Student: The target is a DUF86 domain-containing protein, with this sequence: MRRRQPKLVLEEALAHFEVVAEYGSGEVADQKTVDAICMRLSAGIEALSALSAADREALFGDVWNQMWGMRNRIAHGYLLVEPAIVRSTVDRDLPMMIEVVEAAIHRL

The starting minibinder is: MTEQERKIEAAEERERELEEKIEILLGKAQEAKDAGDEEAKRIYVKQAFKLASKLDDVSLFLMSQ

Structure prediction before any mutation:
Amino acid sequence: MRRRQPKLVLEEALAHFEVVAEYGSGEVADQKTVDAICMRLSAGIEALSALSAADREALFGDVWNQMWGMRNRIAHGYLLVEPAIVRSTVDRDLPMMIEVVEAAIHRL
Amino acid sequence: MTEQERKIEAAEERERELEEKIEILLGKAQEAKDAGDEEAKRIYVKQAFKLASKLDDVSLFLMSQ
């Protein structure tokens, strides 16, 4: 589809996730870094919401539901109250999110 | 009003209810954190997570509409 082409949406999301990886590669001890990570995670996941449900299922499968749950937790401030989640997210969840988005880009 | 429209309105109401309850619980978690009561904070966050799982289902349903 020429409007909102899936590849451009995926590349936008990947750019956000790569910034999260950069911010999380250093010390994540201060609120400003946590806020920046949360903002970029949310932006990347929300960019993916521009894909159709069929495209998200085909490209991401169950990983989409996990990403959307993370976006909801960010929107409601869980990471601000419990910032220890940020370290786990960057170390465990983010690599998987980047991998599935990169694979999706290559399939298109 | 159609059956589908009724389902959407009910989901939107459920979403608002869950968001309000989560906001209250996270507010209590923040108060506990500020008081240095990490155990109480953990309990409130855990309770909020249980509601968040329900909110995820509602949010995904609304997104599919």

Tutor: All the structures and binding effects we discuss are computed predictions, not measurements.

Student: What does F49N do in the binder's second helix?

Tutor: The starting binder has no reliable placement on the target, so Phe49's partners are unknown. The mutation is predicted to be neutral. The placement stays uncertain with asparagine, and the start remains the working design.

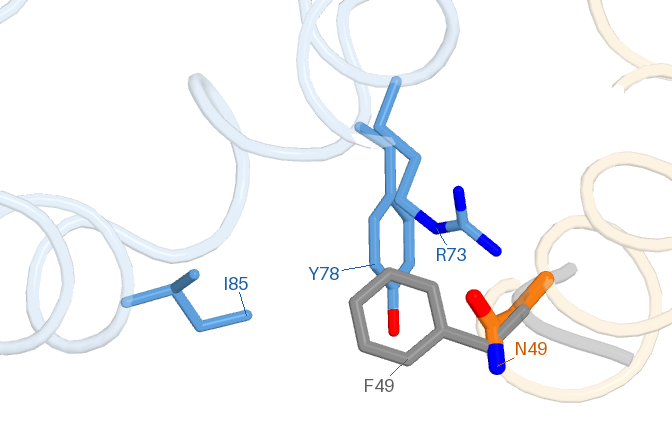
F49N, with the old side chain gray, the new one orange, and target Arg73, Tyr78 and Ile85 blue. Throughout, dashed lines are the polar contacts of just the one model drawn; the text counts only contacts that most of the models share.

Student: And S59Q, further along that helix?

Tutor: Ser59's partners are equally unknown. This design is predicted to bind better and becomes the working design. Gln59 hydrogen-bonds to target Trp68 and Asn72 and rests against the tryptophan. Its longer side chain probably reaches groups that serine cannot, helping to settle the binder in place.

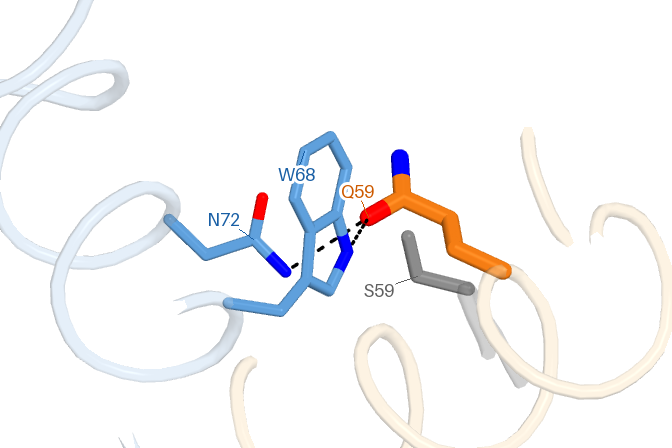
S59Q beside target Trp68 and Asn72.

Student: What about A29M+K41F?

Tutor: Binder Ala29, in the first helix, has no lasting contact, while Lys41, in the second, forms a salt bridge with target Glu82. The pair is predicted to be very damaging and is dropped. The binder loses its defined placement, perhaps through the missing charge, the added bulk, or both.

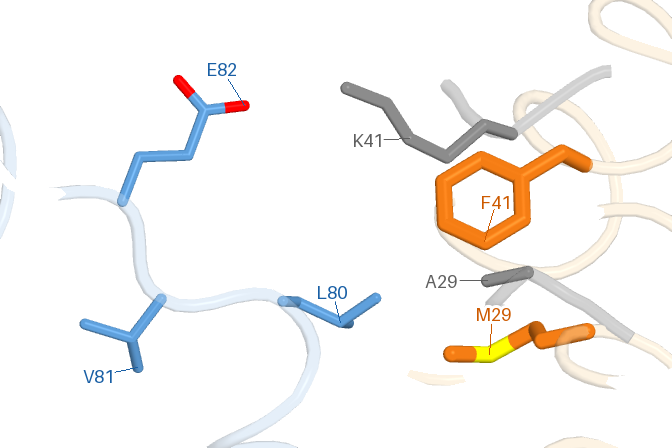
A29M+K41F with target Leu80, Val81 and Glu82.

Student: How does L60F fare?

Tutor: Leu60, in the binder's second helix, sits against target Asn65 and Trp68. The mutation is expected to hurt badly, so leucine stays. No dependable arrangement emerges, possibly because a rigid ring fits poorly in leucine's place.

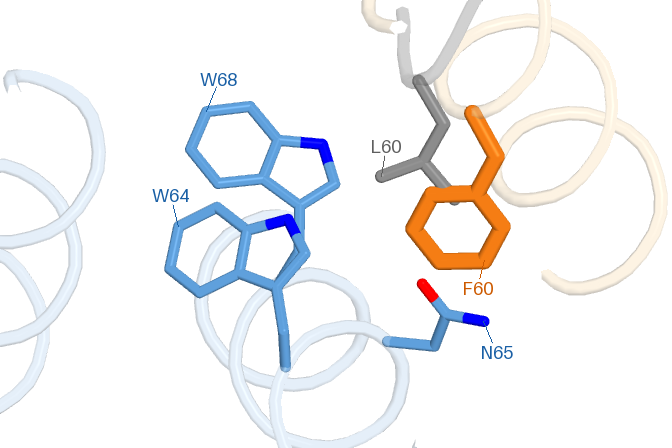
L60F near target Trp64, Asn65 and Trp68.

Student: And K33L+L60F?

Tutor: Besides Leu60, this replaces the first helix's Lys33, which grazes target Leu80, Val81 and Pro83. The design is predicted to bind far worse and is set aside. Its placement is again uncertain, so K33L offers no evident rescue.

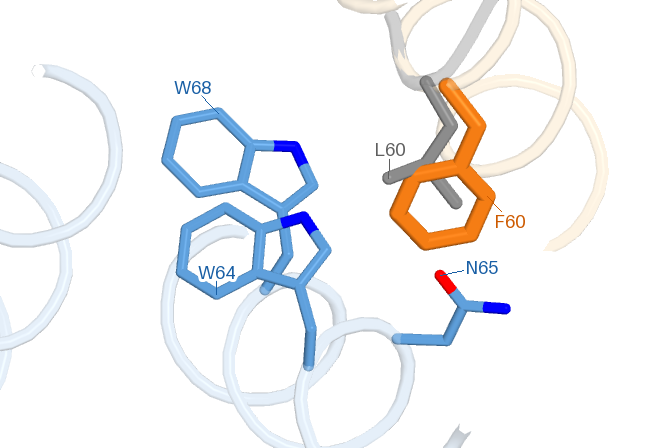
L60F with target Trp64, Asn65 and Trp68.

Student: What happens with F49S?

Tutor: In the working design, Phe49 lies against target Tyr78. Serine is predicted to be tolerated, without a gain, so phenylalanine stays. A backbone hydrogen bond to Tyr78 may offset the lost ring contact.

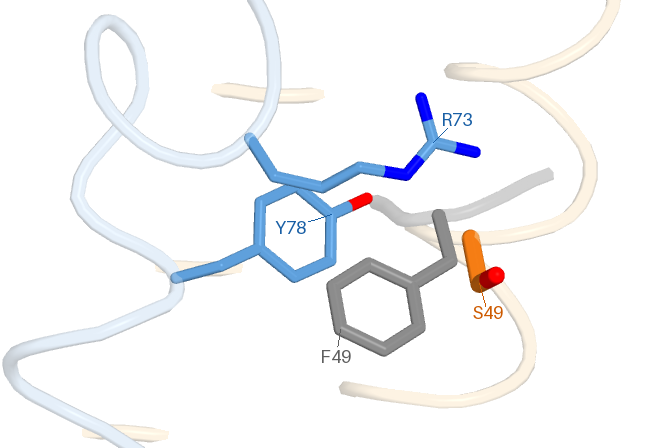
F49S beside target Arg73 and Tyr78.

Student: What about A52L?

Tutor: Ala52, midway along the binder's second helix, touches target Tyr78. The modelled interface improves greatly, and A52L joins the working design. Leu52 reaches target Asn72, Arg73 and His76 as well as Tyr78. It probably fills a hollow that alanine leaves open, since even polar residues offer ring faces and carbon chains to pack against.

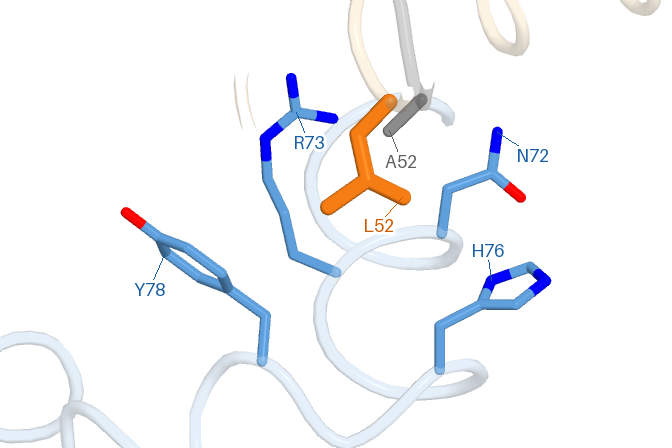
A52L among target Asn72, Arg73, His76 and Tyr78.

Student: And F49E?

Tutor: Binder Phe49 still leans on target Tyr78. The mutation is predicted to be harmless but no better, and is not kept. Glu49 forms a salt bridge with target Arg73 and a hydrogen bond with Tyr78. Elsewhere, binder Glu19 hydrogen-bonds to target His76, and binder Met63 meets target Arg56. The cost of pulling charged groups out of water may cancel these gains.

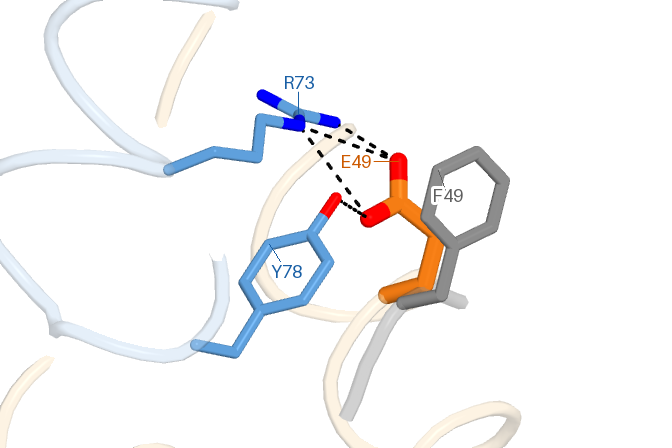
F49E with target Arg73 and Tyr78.

Student: What does A35R+K54M do?

Tutor: Neither Ala35 in the binder's first helix nor Lys54 in its second has a steady partner on the target. The pair is predicted to be advantageous, and both enter the working design. The new residues also lack steady partners, so contacts do not explain the gain, and neither mutation can be credited alone.

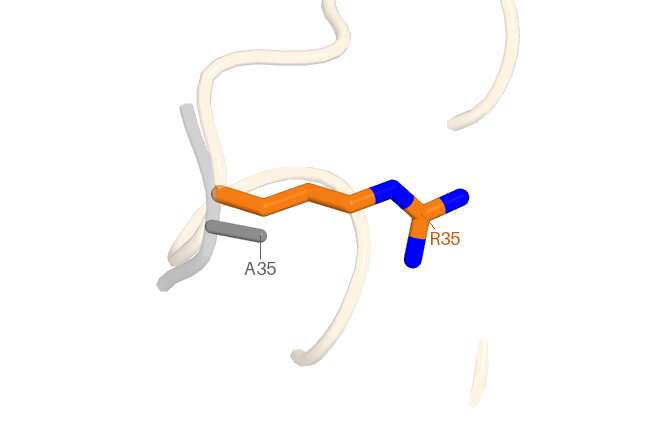
A35R, with no target residue close enough to be drawn.

Student: How about F49Y+D56E?

Tutor: Binder Phe49 now touches target Arg73 and Tyr78. Asp56, on the same binder helix, hydrogen-bonds to target Asn72 and forms a salt bridge with Arg73. The modelled interface deteriorates sharply, and the pair is discarded. Tyr49 has no lasting contact, and Glu56 merely rests on target Gly69. Since position 49 tolerates other changes, I suspect glutamate's extra length misplaces the charge, though D56E is not isolated here.

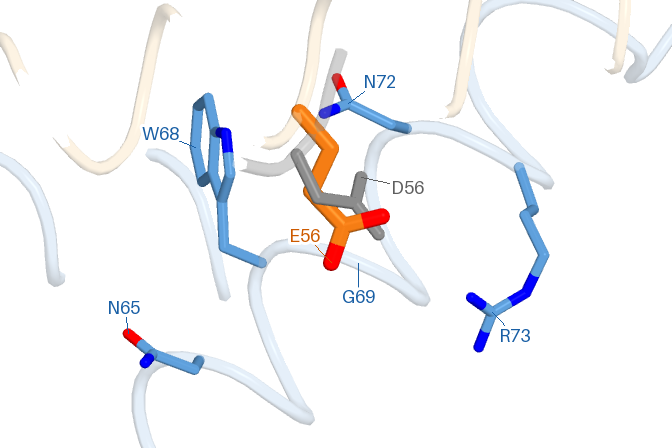
D56E with target Asn65, Trp68, Gly69, Asn72 and Arg73.

Student: And I22Q+M63F?

Tutor: Ile22, in the binder's first helix, contacts target His76, while Met63, near the end of the second, lies against target Trp64 and Trp68. The pair is predicted to be harmful and is left out. Gln22 only brushes His76. Phe63 keeps both tryptophans and adds target Ser49 and Arg56, with a backbone hydrogen bond to the latter.

The binder also shifts. Its Leu26 trades target Tyr78 for Leu79 and Leu80, and its Val45 gains Leu80. Its Lys33 loses a hydrogen bond to the Leu80 backbone, and its Lys41 leaves target Val81. These rearrangements may cost more than the new contacts return.

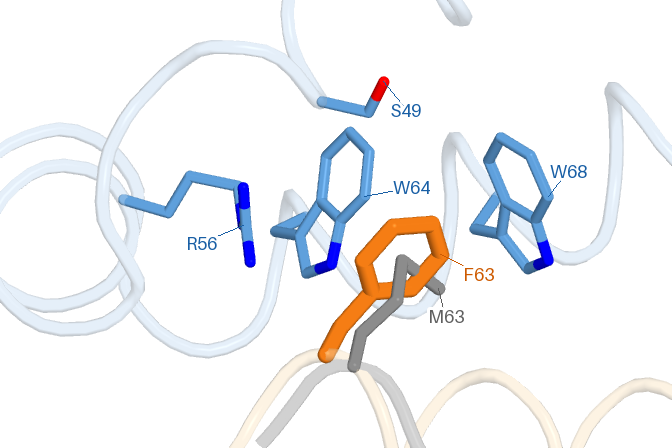
M63F among target Ser49, Arg56, Trp64 and Trp68.

Student: What about F49E+L60F?

Tutor: Binder Phe49 contacts target Arg73 and Tyr78, and binder Leu60 contacts target Asn65 and Trp68. This design is predicted to bind worse and is not adopted. Glu49 touches and hydrogen-bonds to Tyr78, and Phe60 keeps leucine's partners. However, binder Leu52 loses its packing against target His76, as does binder Gln59 against Trp68. The earlier single mutations point to L60F as the likelier cause.

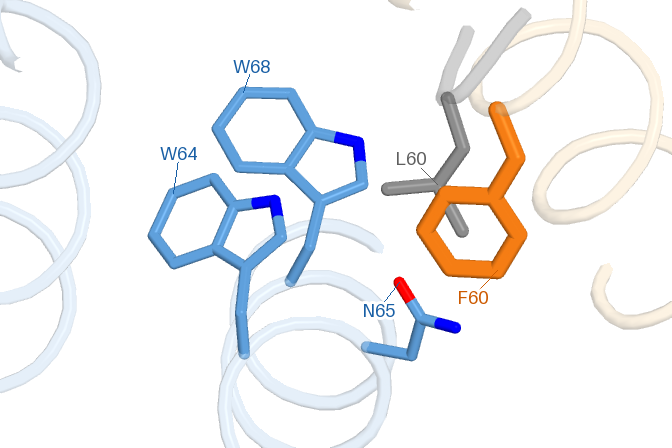
L60F alongside target Trp64, Asn65 and Trp68.

Student: And L60Y?

Tutor: This again replaces the leucine against target Asn65 and Trp68. It is predicted to be very harmful and is rejected. Tyr60 retains only Asn65, suggesting that this ring also fits less well than leucine.

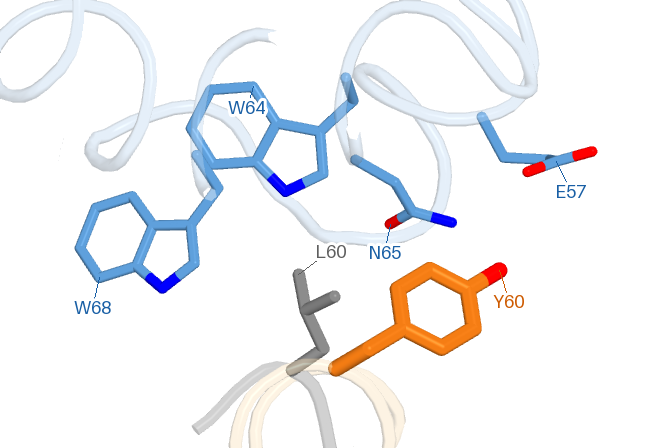
L60Y with target Glu57, Trp64, Asn65 and Trp68.

Student: What does L55H do?

Tutor: Leu55, in the binder's second helix, only skims target Asn72 and His76. The mutation is expected to hurt greatly, so leucine remains. His55 skims the same residues, but binder Leu52 loses contact with Asn72. Leu55 may support its neighbors or the packing between the helices, a role that polar histidine would fill poorly.

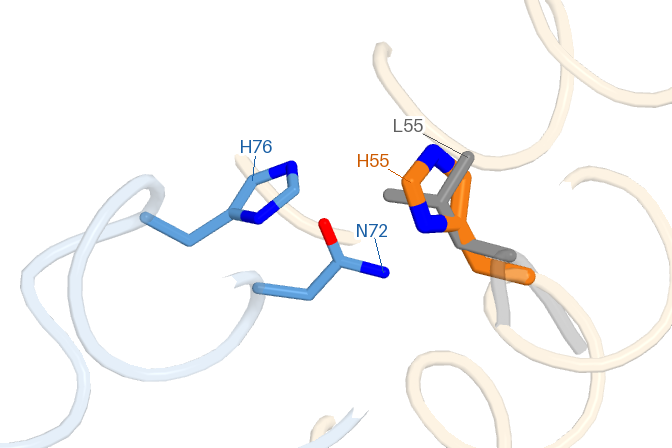
L55H near target Asn72 and His76.

Student: How does L60K fare?

Tutor: Binder Leu60 still sits against target Asn65 and Trp68. With lysine the modelled interface deteriorates severely, and the working design stands. Lys60 touches only Asn65. Taken with the aromatic replacements, this suggests the site prefers a compact, branched, nonpolar side chain.

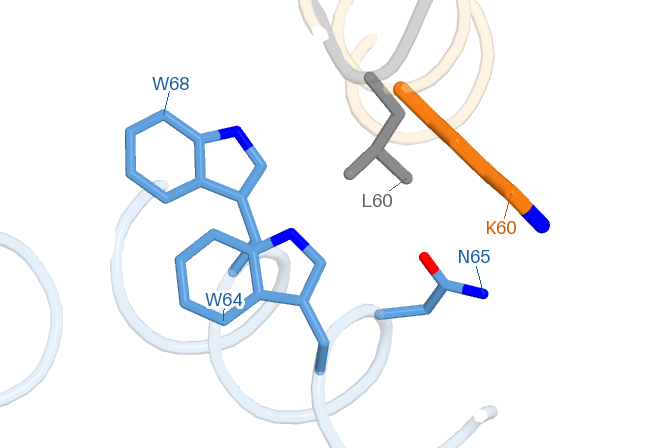
L60K beside target Trp64, Asn65 and Trp68.

Student: And M63E?

Tutor: Binder Met63 rests on target Trp64 and Trp68. Glutamate is predicted to be damaging and is not kept. It gains a salt bridge with target Arg56 and a hydrogen bond to Trp64, but gives up packing against both rings, and binder Gln59 no longer lies against Trp68. Covering the tryptophans seems to matter more than pairing charges.

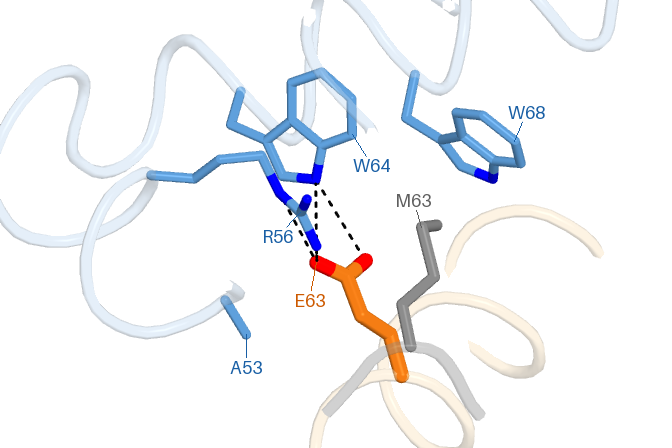
M63E with target Ala53, Arg56, Trp64 and Trp68.

Student: Which design comes out best overall?

Tutor: The one carrying A35R+A52L+K54M+S59Q. It is predicted to bind far better than the start, with a confidently modelled interface. Its sequence is: MTEQERKIEAAEERERELEEKIEILLGKAQEAKDRGDEEAKRIYVKQAFKLLSMLDDVQLFLMSQ

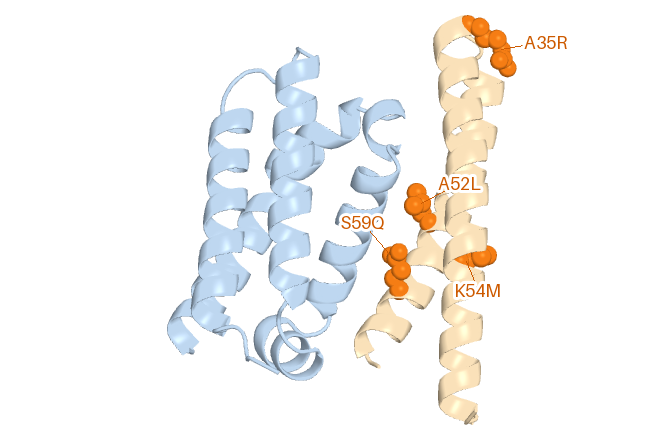
The final complex, with the target pale blue, the binder pale orange, and side chains that differ from the start as orange spheres.

Student: So what does this target want from a binder?

Tutor: The predictions favor an interface carried mainly by the binder's second helix. Leucine at 52 nestles among target Asn72, Arg73, His76 and Tyr78. Aspartate at 56 pairs with target Asn72 and Arg73, and glutamine at 59 reaches target Trp68 and Asn72. Leucine at 60 and methionine at 63 provide nonpolar cover for the target's tryptophan patch. From the first helix, Ile22 and Leu26 add packing around target His76.

Binder position 49 is permissive, while arginine at 35 and methionine at 54 are favored together for reasons the contacts leave open. The predictions argue against rings or lysine at 60, histidine at 55 and glutamate at 63. They also disfavor A29M+K41F, F49Y+D56E and I22Q+M63F as pairs. Overall, they reward well-fitting side chains, and an extra salt bridge is no guarantee of a gain.